The chemical problem at this site, on a WD-40 repeat protein from Chthoniobacter flavus, was to cover a patch of β-strands and loops where valine, leucine and isoleucine lie among polar groups and lysines. A 91-residue minibinder initially met it mainly with two helices. All structures and binding outcomes here were computational estimates, and none was measured.

Target: MGVEVTGSGNGARPVSNRAQYVRTFEAQPDVVMALATSGDRKLLAVATRAPEVRIYLTETRQRKITIPNVPAPVLSVALNHDGSRLILGSKTGVVQVWDTTSGKLIKSLTPVPVQQAVAAEK

Starting binder: MSDYTFEIRPKKEKSGEIIYEIYRTKKGETEPELVARTRDAKNVPEELRPEINAFNIVKAAASIAKGELFEGDVTANPKQLVEVLSLVYGN

Predicted structure:
Amino acid sequence: MGVEVTGSGNGARPVSNRAQYVRTFEAQPDVVMALATSGDRKLLAVATRAPEVRIYLTETRQRKITIPNVPAPVLSVALNHDGSRLILGSKTGVVQVWDTTSGKLIKSLTPVPVQQAVAAEK
Amino acid sequence: MSDYTFEIRPKKEKSGEIIYEIYRTKKGETEPELVARTRDAKNVPEELRPEINAFNIVKAAASIAKGELFEGDVTANPKQLVEVLSLVYGN
């Protein structure tokens, strides 16, 4: 049976050799670029420079799912009311909609093409 | 799951500029609600248009999720914005 994490015991009160600590989110893999909460406030989406978006449970601060292989860097994110849908926008002009329950991509589109970036090896 | 439908209503302003109003209607109801007012971002440098357009599409979706009217620039035509909104908030 797991014991509650006492990681802040270094600065925590010494009560019965166990202390309740305010949970924090795990370290992110790179600079945070965007955050969004679901309308019901139960989910938090975190985008960094890494090619992923992490979805957290706000109550426990534990990671629910990692949305993989996103077009990095992601500069914007949003969640619908229950957080079942993630929309993201990248620096490369890609917009994607993801199912956060299954982790599957629903749609990817580039509404304004980045043809000059592909053709311009500058 | 969302049960909204979306509709685009173009409006011509006194300047001659076309603005797109986007309405949503909850299924089973008849009262549409204005959720976005968009225009083409003419003053955005060409190399930044893909990035800024993607950012603004997501921002519009976020505003609509909060029940807030989005007013801003979207370089893509409004059909692409409605496609995204329908995937996030529609059937």

Below, a letter with a number denotes a target residue, while binder residues go by position. Each round was compared with the incumbent, the best design up to that point.

Round 1 changed V to E at position 58, in the first helix, and the modelled interaction became much weaker. Valine had rested against S76, V77, I87 and L88. Glutamate kept those neighbours and hydrogen-bonded to S76 and the A78 backbone, but this probably could not repay the cost of stripping water from a charge in a largely nonpolar spot.

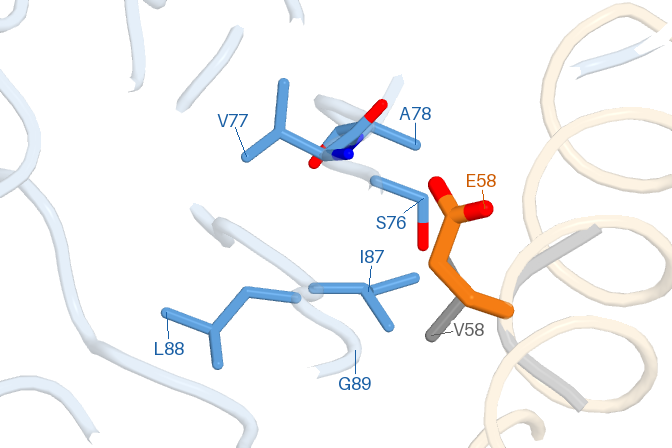
V to E at position 58 beside S76, V77, A78, I87 and L88, with the old side chain gray, the new one orange and target residues blue. Here and below, any dashes link polar atoms that lie close in one sampled model; the text goes by what most predictions agree on, which may be fewer bonds.

Round 2 combined A to Y at position 54, V to M at 58, A to G at 61 and V to W at 84. The calculation strongly disfavored the set and could not place the binder reliably. The original side chains had fitted against G93 and the strands around I87, so crowding by the larger replacements was a plausible cause.

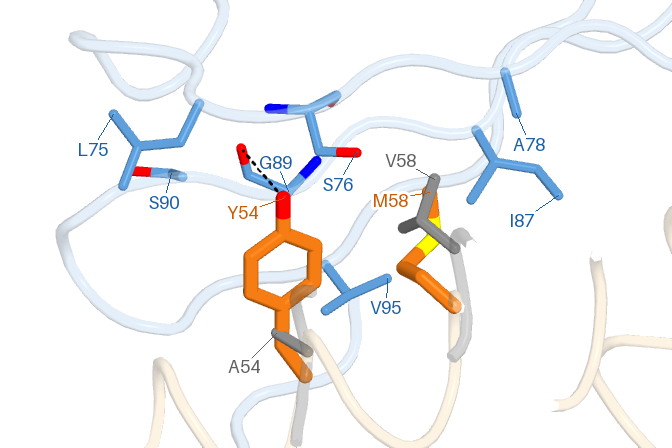
A to Y at position 54 and V to M at 58, near L75, S76, I87 and V95.

Round 3 replaced A with L at position 65, in the first helix. This was expected to enhance affinity, and the variant became the incumbent. Alanine had only grazed L79, whereas leucine reached N80, presumably filling spare room. Backbone-mediated hydrogen bonds appeared between position 88 and N80 and between position 80 and T110, while positions 76 and 89 lost their contacts.

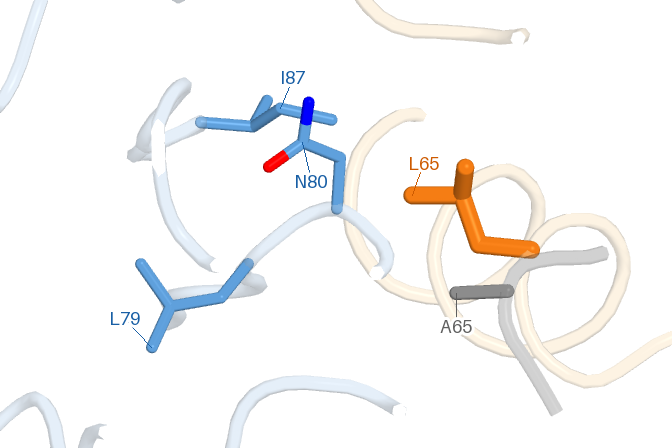
A to L at position 65, with L79, N80 and I87.

In round 4, V to R at position 84 had a large negative predicted effect. From the second helix, valine had covered I87 and V97; with arginine, no trustworthy complex emerged. A long, charged side chain apparently did not suit this hydrophobic seat.

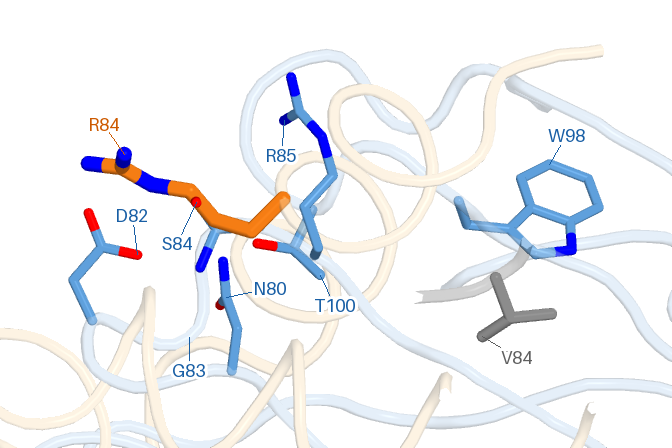
V to R at position 84, with N80, D82, R85 and W98.

Round 5 brought I to N at position 57, Q to M at 80, E to S at 83 and L to K at 87. Together they were expected to reduce affinity sharply, and the binding geometry became uncertain. The set removed hydrophobic cover from V95, V97 and I106 and replaced the salt-bridge partner of K107, though the blame could not be apportioned.

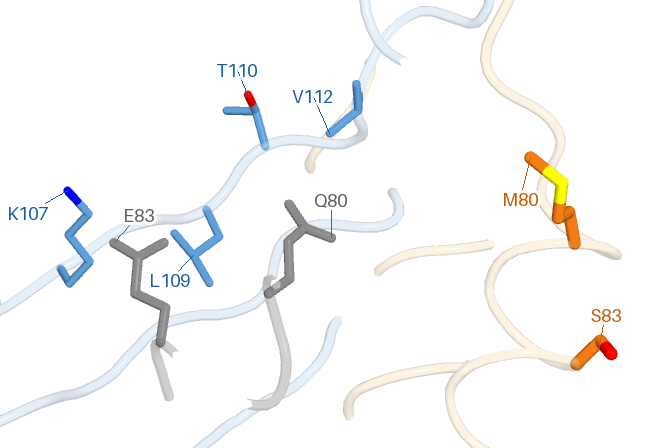
Q to M at position 80 and E to S at 83, near K107, L109 and T110.

Round 6, Q to E at position 80 in the second helix, left predicted affinity about level and was not retained. Glutamine had touched L109 and hydrogen-bonded to the T110 backbone. Glutamate lay against P111 instead, and position 50 gained contact with V112, suggesting that the hydrogen bond was replaceable.

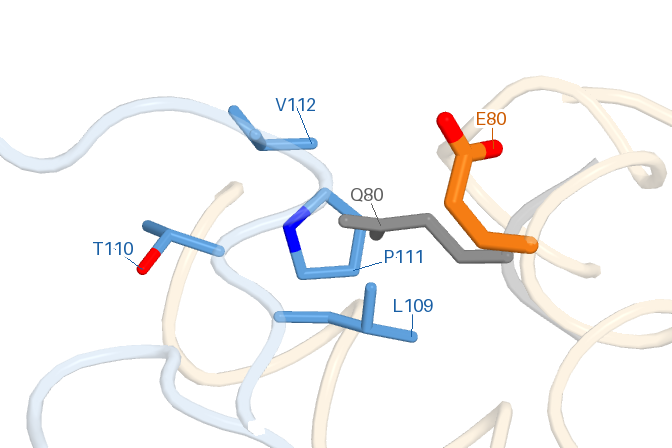
Q to E at position 80, alongside L109, T110, P111 and V112.

Round 7 swapped K for D at position 79. The calculation was essentially indifferent, so the incumbent stayed. Lysine had merely brushed E121 and aspartate found no lasting partner, which probably explained why reversing the charge mattered so little.

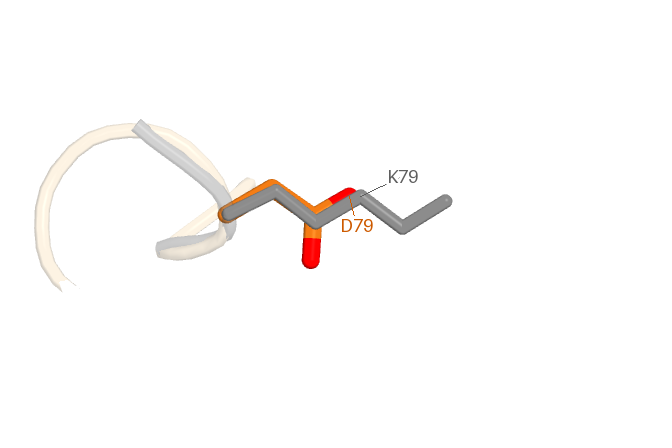
K to D at position 79, with no target residue near enough to be drawn.

Round 8 introduced E to I at position 46, A to P at 62, E to Q at 83 and N to D at 91. The modelled interaction weakened greatly. Isoleucine reached A117 and E121, and proline met A78, but the K107 salt bridge disappeared, as did hydrogen bonds to N80 and H81. Proline, lacking a backbone NH, may also have strained the first helix.

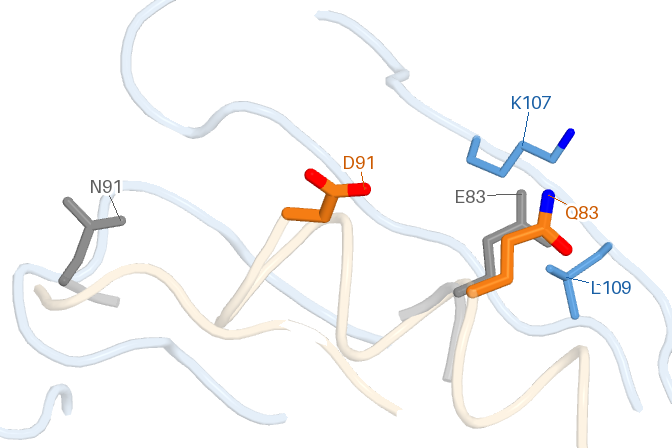
N to D at position 91 and E to Q at 83, with K107 and L109.

Round 9 tried A to Q at position 54, F to W at 55, E to F at 83 and V to L at 84. The predicted effect was strongly negative, with no dependable docking arrangement. Side chains facing G93, S76, I87 and V97 had all grown, and K107 had lost its acidic partner; either could have contributed.

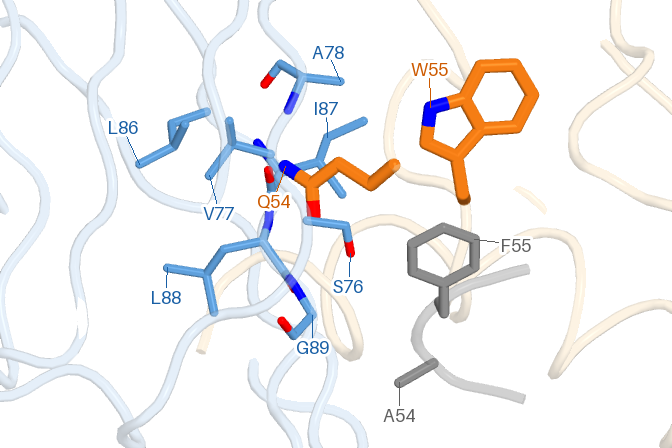
A to Q at position 54 and F to W at 55, near S76, V77, I87 and G89.

Round 10 made E to D at position 51, Q to N at 80, E to A at 83 and V to I at 88, a combination expected to reduce affinity. The binder shifted. Aspartate preserved the K91 salt bridge but lost L75, asparagine moved to P111, and alanine left K107 unpaired. Isoleucine kept R85 and I87 but gave up V97 and the backbone hydrogen bond to N80.

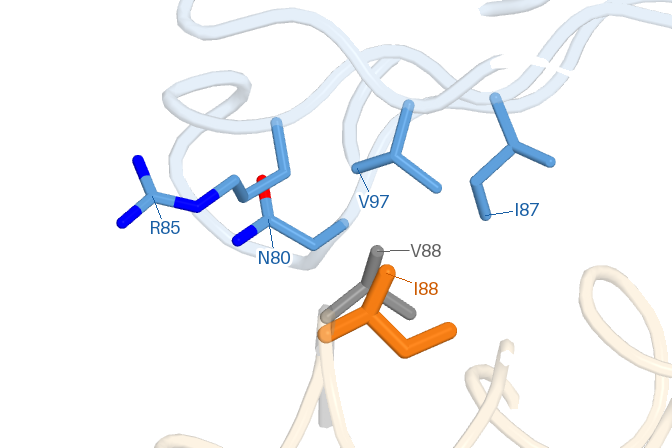
V to I at position 88, among N80, R85, I87 and V97.

In round 11, F to S at position 55, V to L at 58, E to G at 83 and N to H at 91 were heavily disfavored by the calculation. Leucine extended its reach to G89 and V95, yet serine scarcely met S76, glycine abandoned K107, and histidine lost the hydrogen bonds to N80 and H81. Wider contact at one position apparently could not offset these losses.

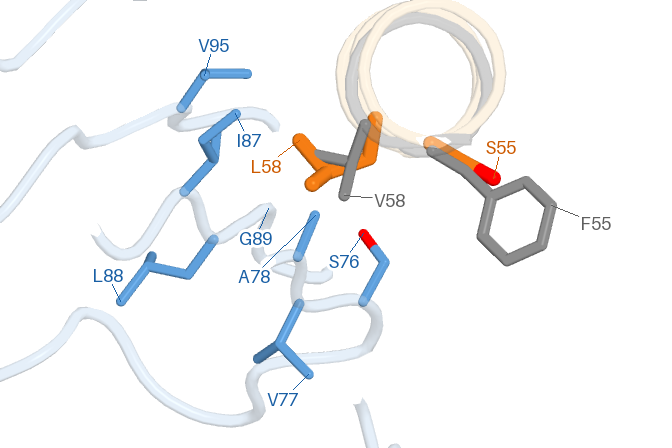
V to L at position 58 and F to S at 55, with S76, I87, G89 and V95.

Round 12 combined E to T at position 17, P to A at 50, T to Y at 75 and A to L at 76. The modelled interaction grew stronger, and all four were carried forward. Alanine settled against P111, which proline had only skimmed. In a previously detached loop, tyrosine met V114 and leucine approached it, while position 17 remained out of contact. Binder strand positions 10 and 20 also reached V118. Covering these helical valines may have helped, but no substitution was tested alone.

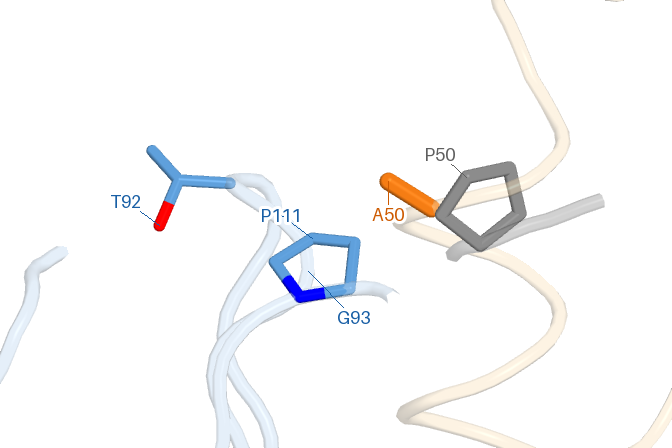
P to A at position 50, beside T92, G93 and P111.

Round 13 substituted A to L at position 54, V to K at 58, V to I at 84 and V to L at 88. Predicted affinity fell steeply, and the binder's placement was unresolved. Every replacement enlarged a side chain facing the target's strands or G93, and lysine added charge near V77 and L88, suggesting both crowding and a polarity mismatch.

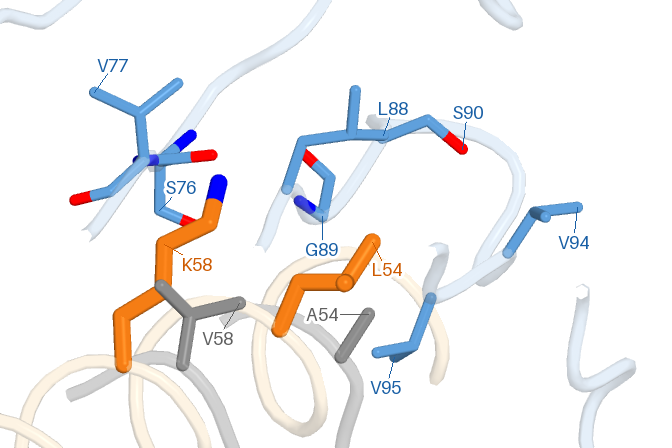
V to K at position 58 and A to L at 54, near S76, V77, L88 and V95.

Round 14 changed F to I at position 55, with a roughly neutral predicted effect, and the incumbent stood. Contact moved from S76 to L75; position 54 gained G89, while position 10 lost V118. An aromatic ring seemed unnecessary here.

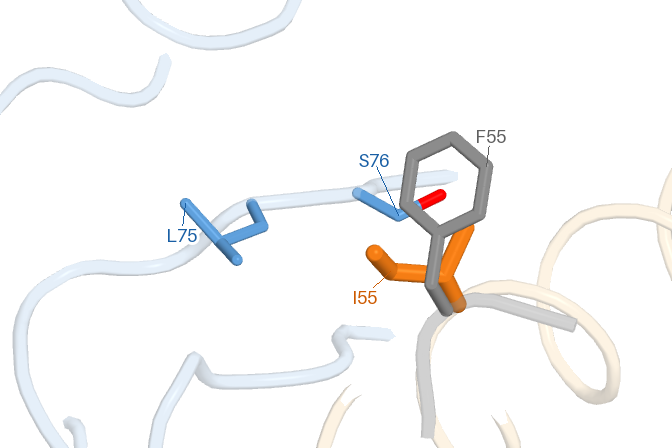
F to I at position 55, next to L75 and S76.

Round 15 joined V to Y at position 58, Q to W at 80, E to Q at 83 and L to D at 87. A large loss of affinity was predicted, and no credible binding mode was found. Possible causes included the bulky rings, the missing acid for K107, and a carboxylate where leucine had covered V97 and I106.

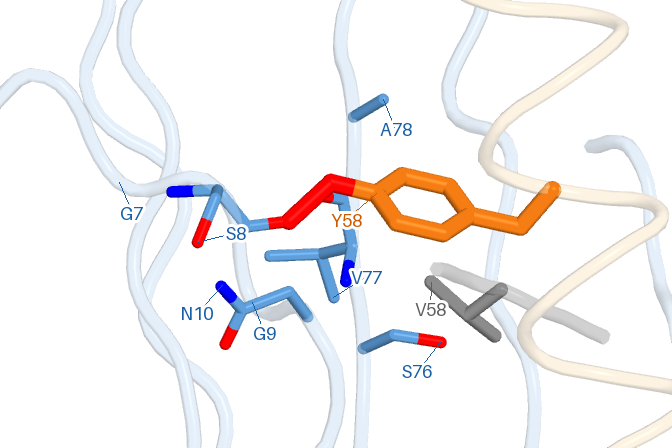
V to Y at position 58, with N10, S76, V77 and A78.

Round 16 applied E to D at position 51, I to E at 57, Y to R at 75 and L to H at 76, and the calculation disfavored them by a wide margin. In a shifted pose, histidine hydrogen-bonded to the G93 and T110 backbones, and the backbone at position 75 paired with V112. However, the K91 salt bridge and the contacts with V114 and V118 vanished, and glutamate hardly reached V95. The new polar bonds seemed poor compensation.

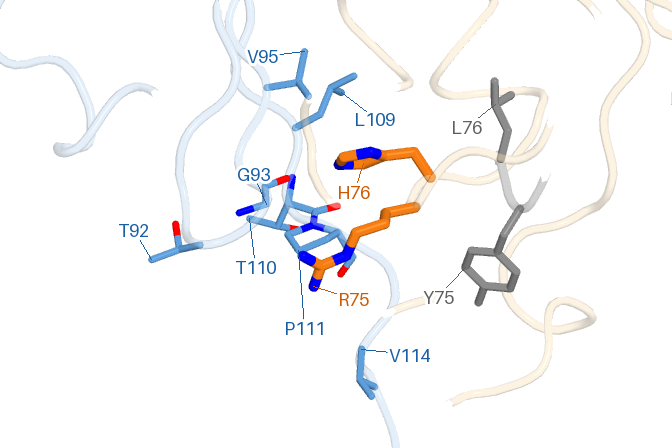
Y to R at position 75 and L to H at 76, with G93, V95, T110 and V114.

Round 17, K to I at position 79, made little difference to the modelled interaction and was not adopted. Lysine by now formed a salt bridge with E121. Isoleucine traded it for contact with A117, and position 58 regained I87, apparently an even exchange.

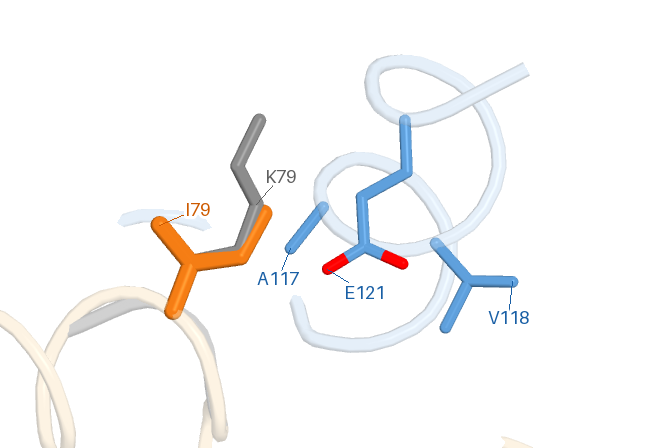
K to I at position 79, near A117, V118 and E121.

The best design overall was that of round 12, which included the leucine from round 3. Its interface was modelled with confidence, and its predicted binding was far stronger than that of the starting binder.

Final binder: MSDYTFEIRPKKEKSGTIIYEIYRTKKGETEPELVARTRDAKNVPEELRAEINAFNIVKAAASILKGELFEGDVYLNPKQLVEVLSLVYGN

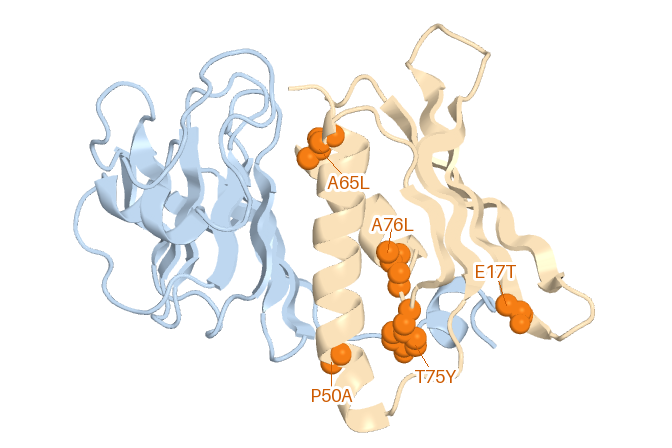
The final complex, with the target pale blue, the binder pale orange and side chains that differ from the start as orange spheres.

For this target, the predictions favored compact, nonpolar side chains against the strands, most clearly valine at positions 58 and 84, where a single charged substitution was very damaging. Leucine at 65, beside N80, was the only individually demonstrated gain. Evidence from grouped substitutions supported keeping alanine at 54, isoleucine at 57, leucine at 87 and valine at 88, with glutamates at 51 and 83 for K91 and K107. It also favored alanine at 50 with tyrosine and leucine at 75 and 76, which accompanied coverage of P111, V114 and V118. Position 55 tolerated another hydrophobe, 80 an acid, and 79 varied chemistry. The calculations argued against burying charge, enlarging several central side chains at once, or giving up hydrophobic contact for extra hydrogen bonds.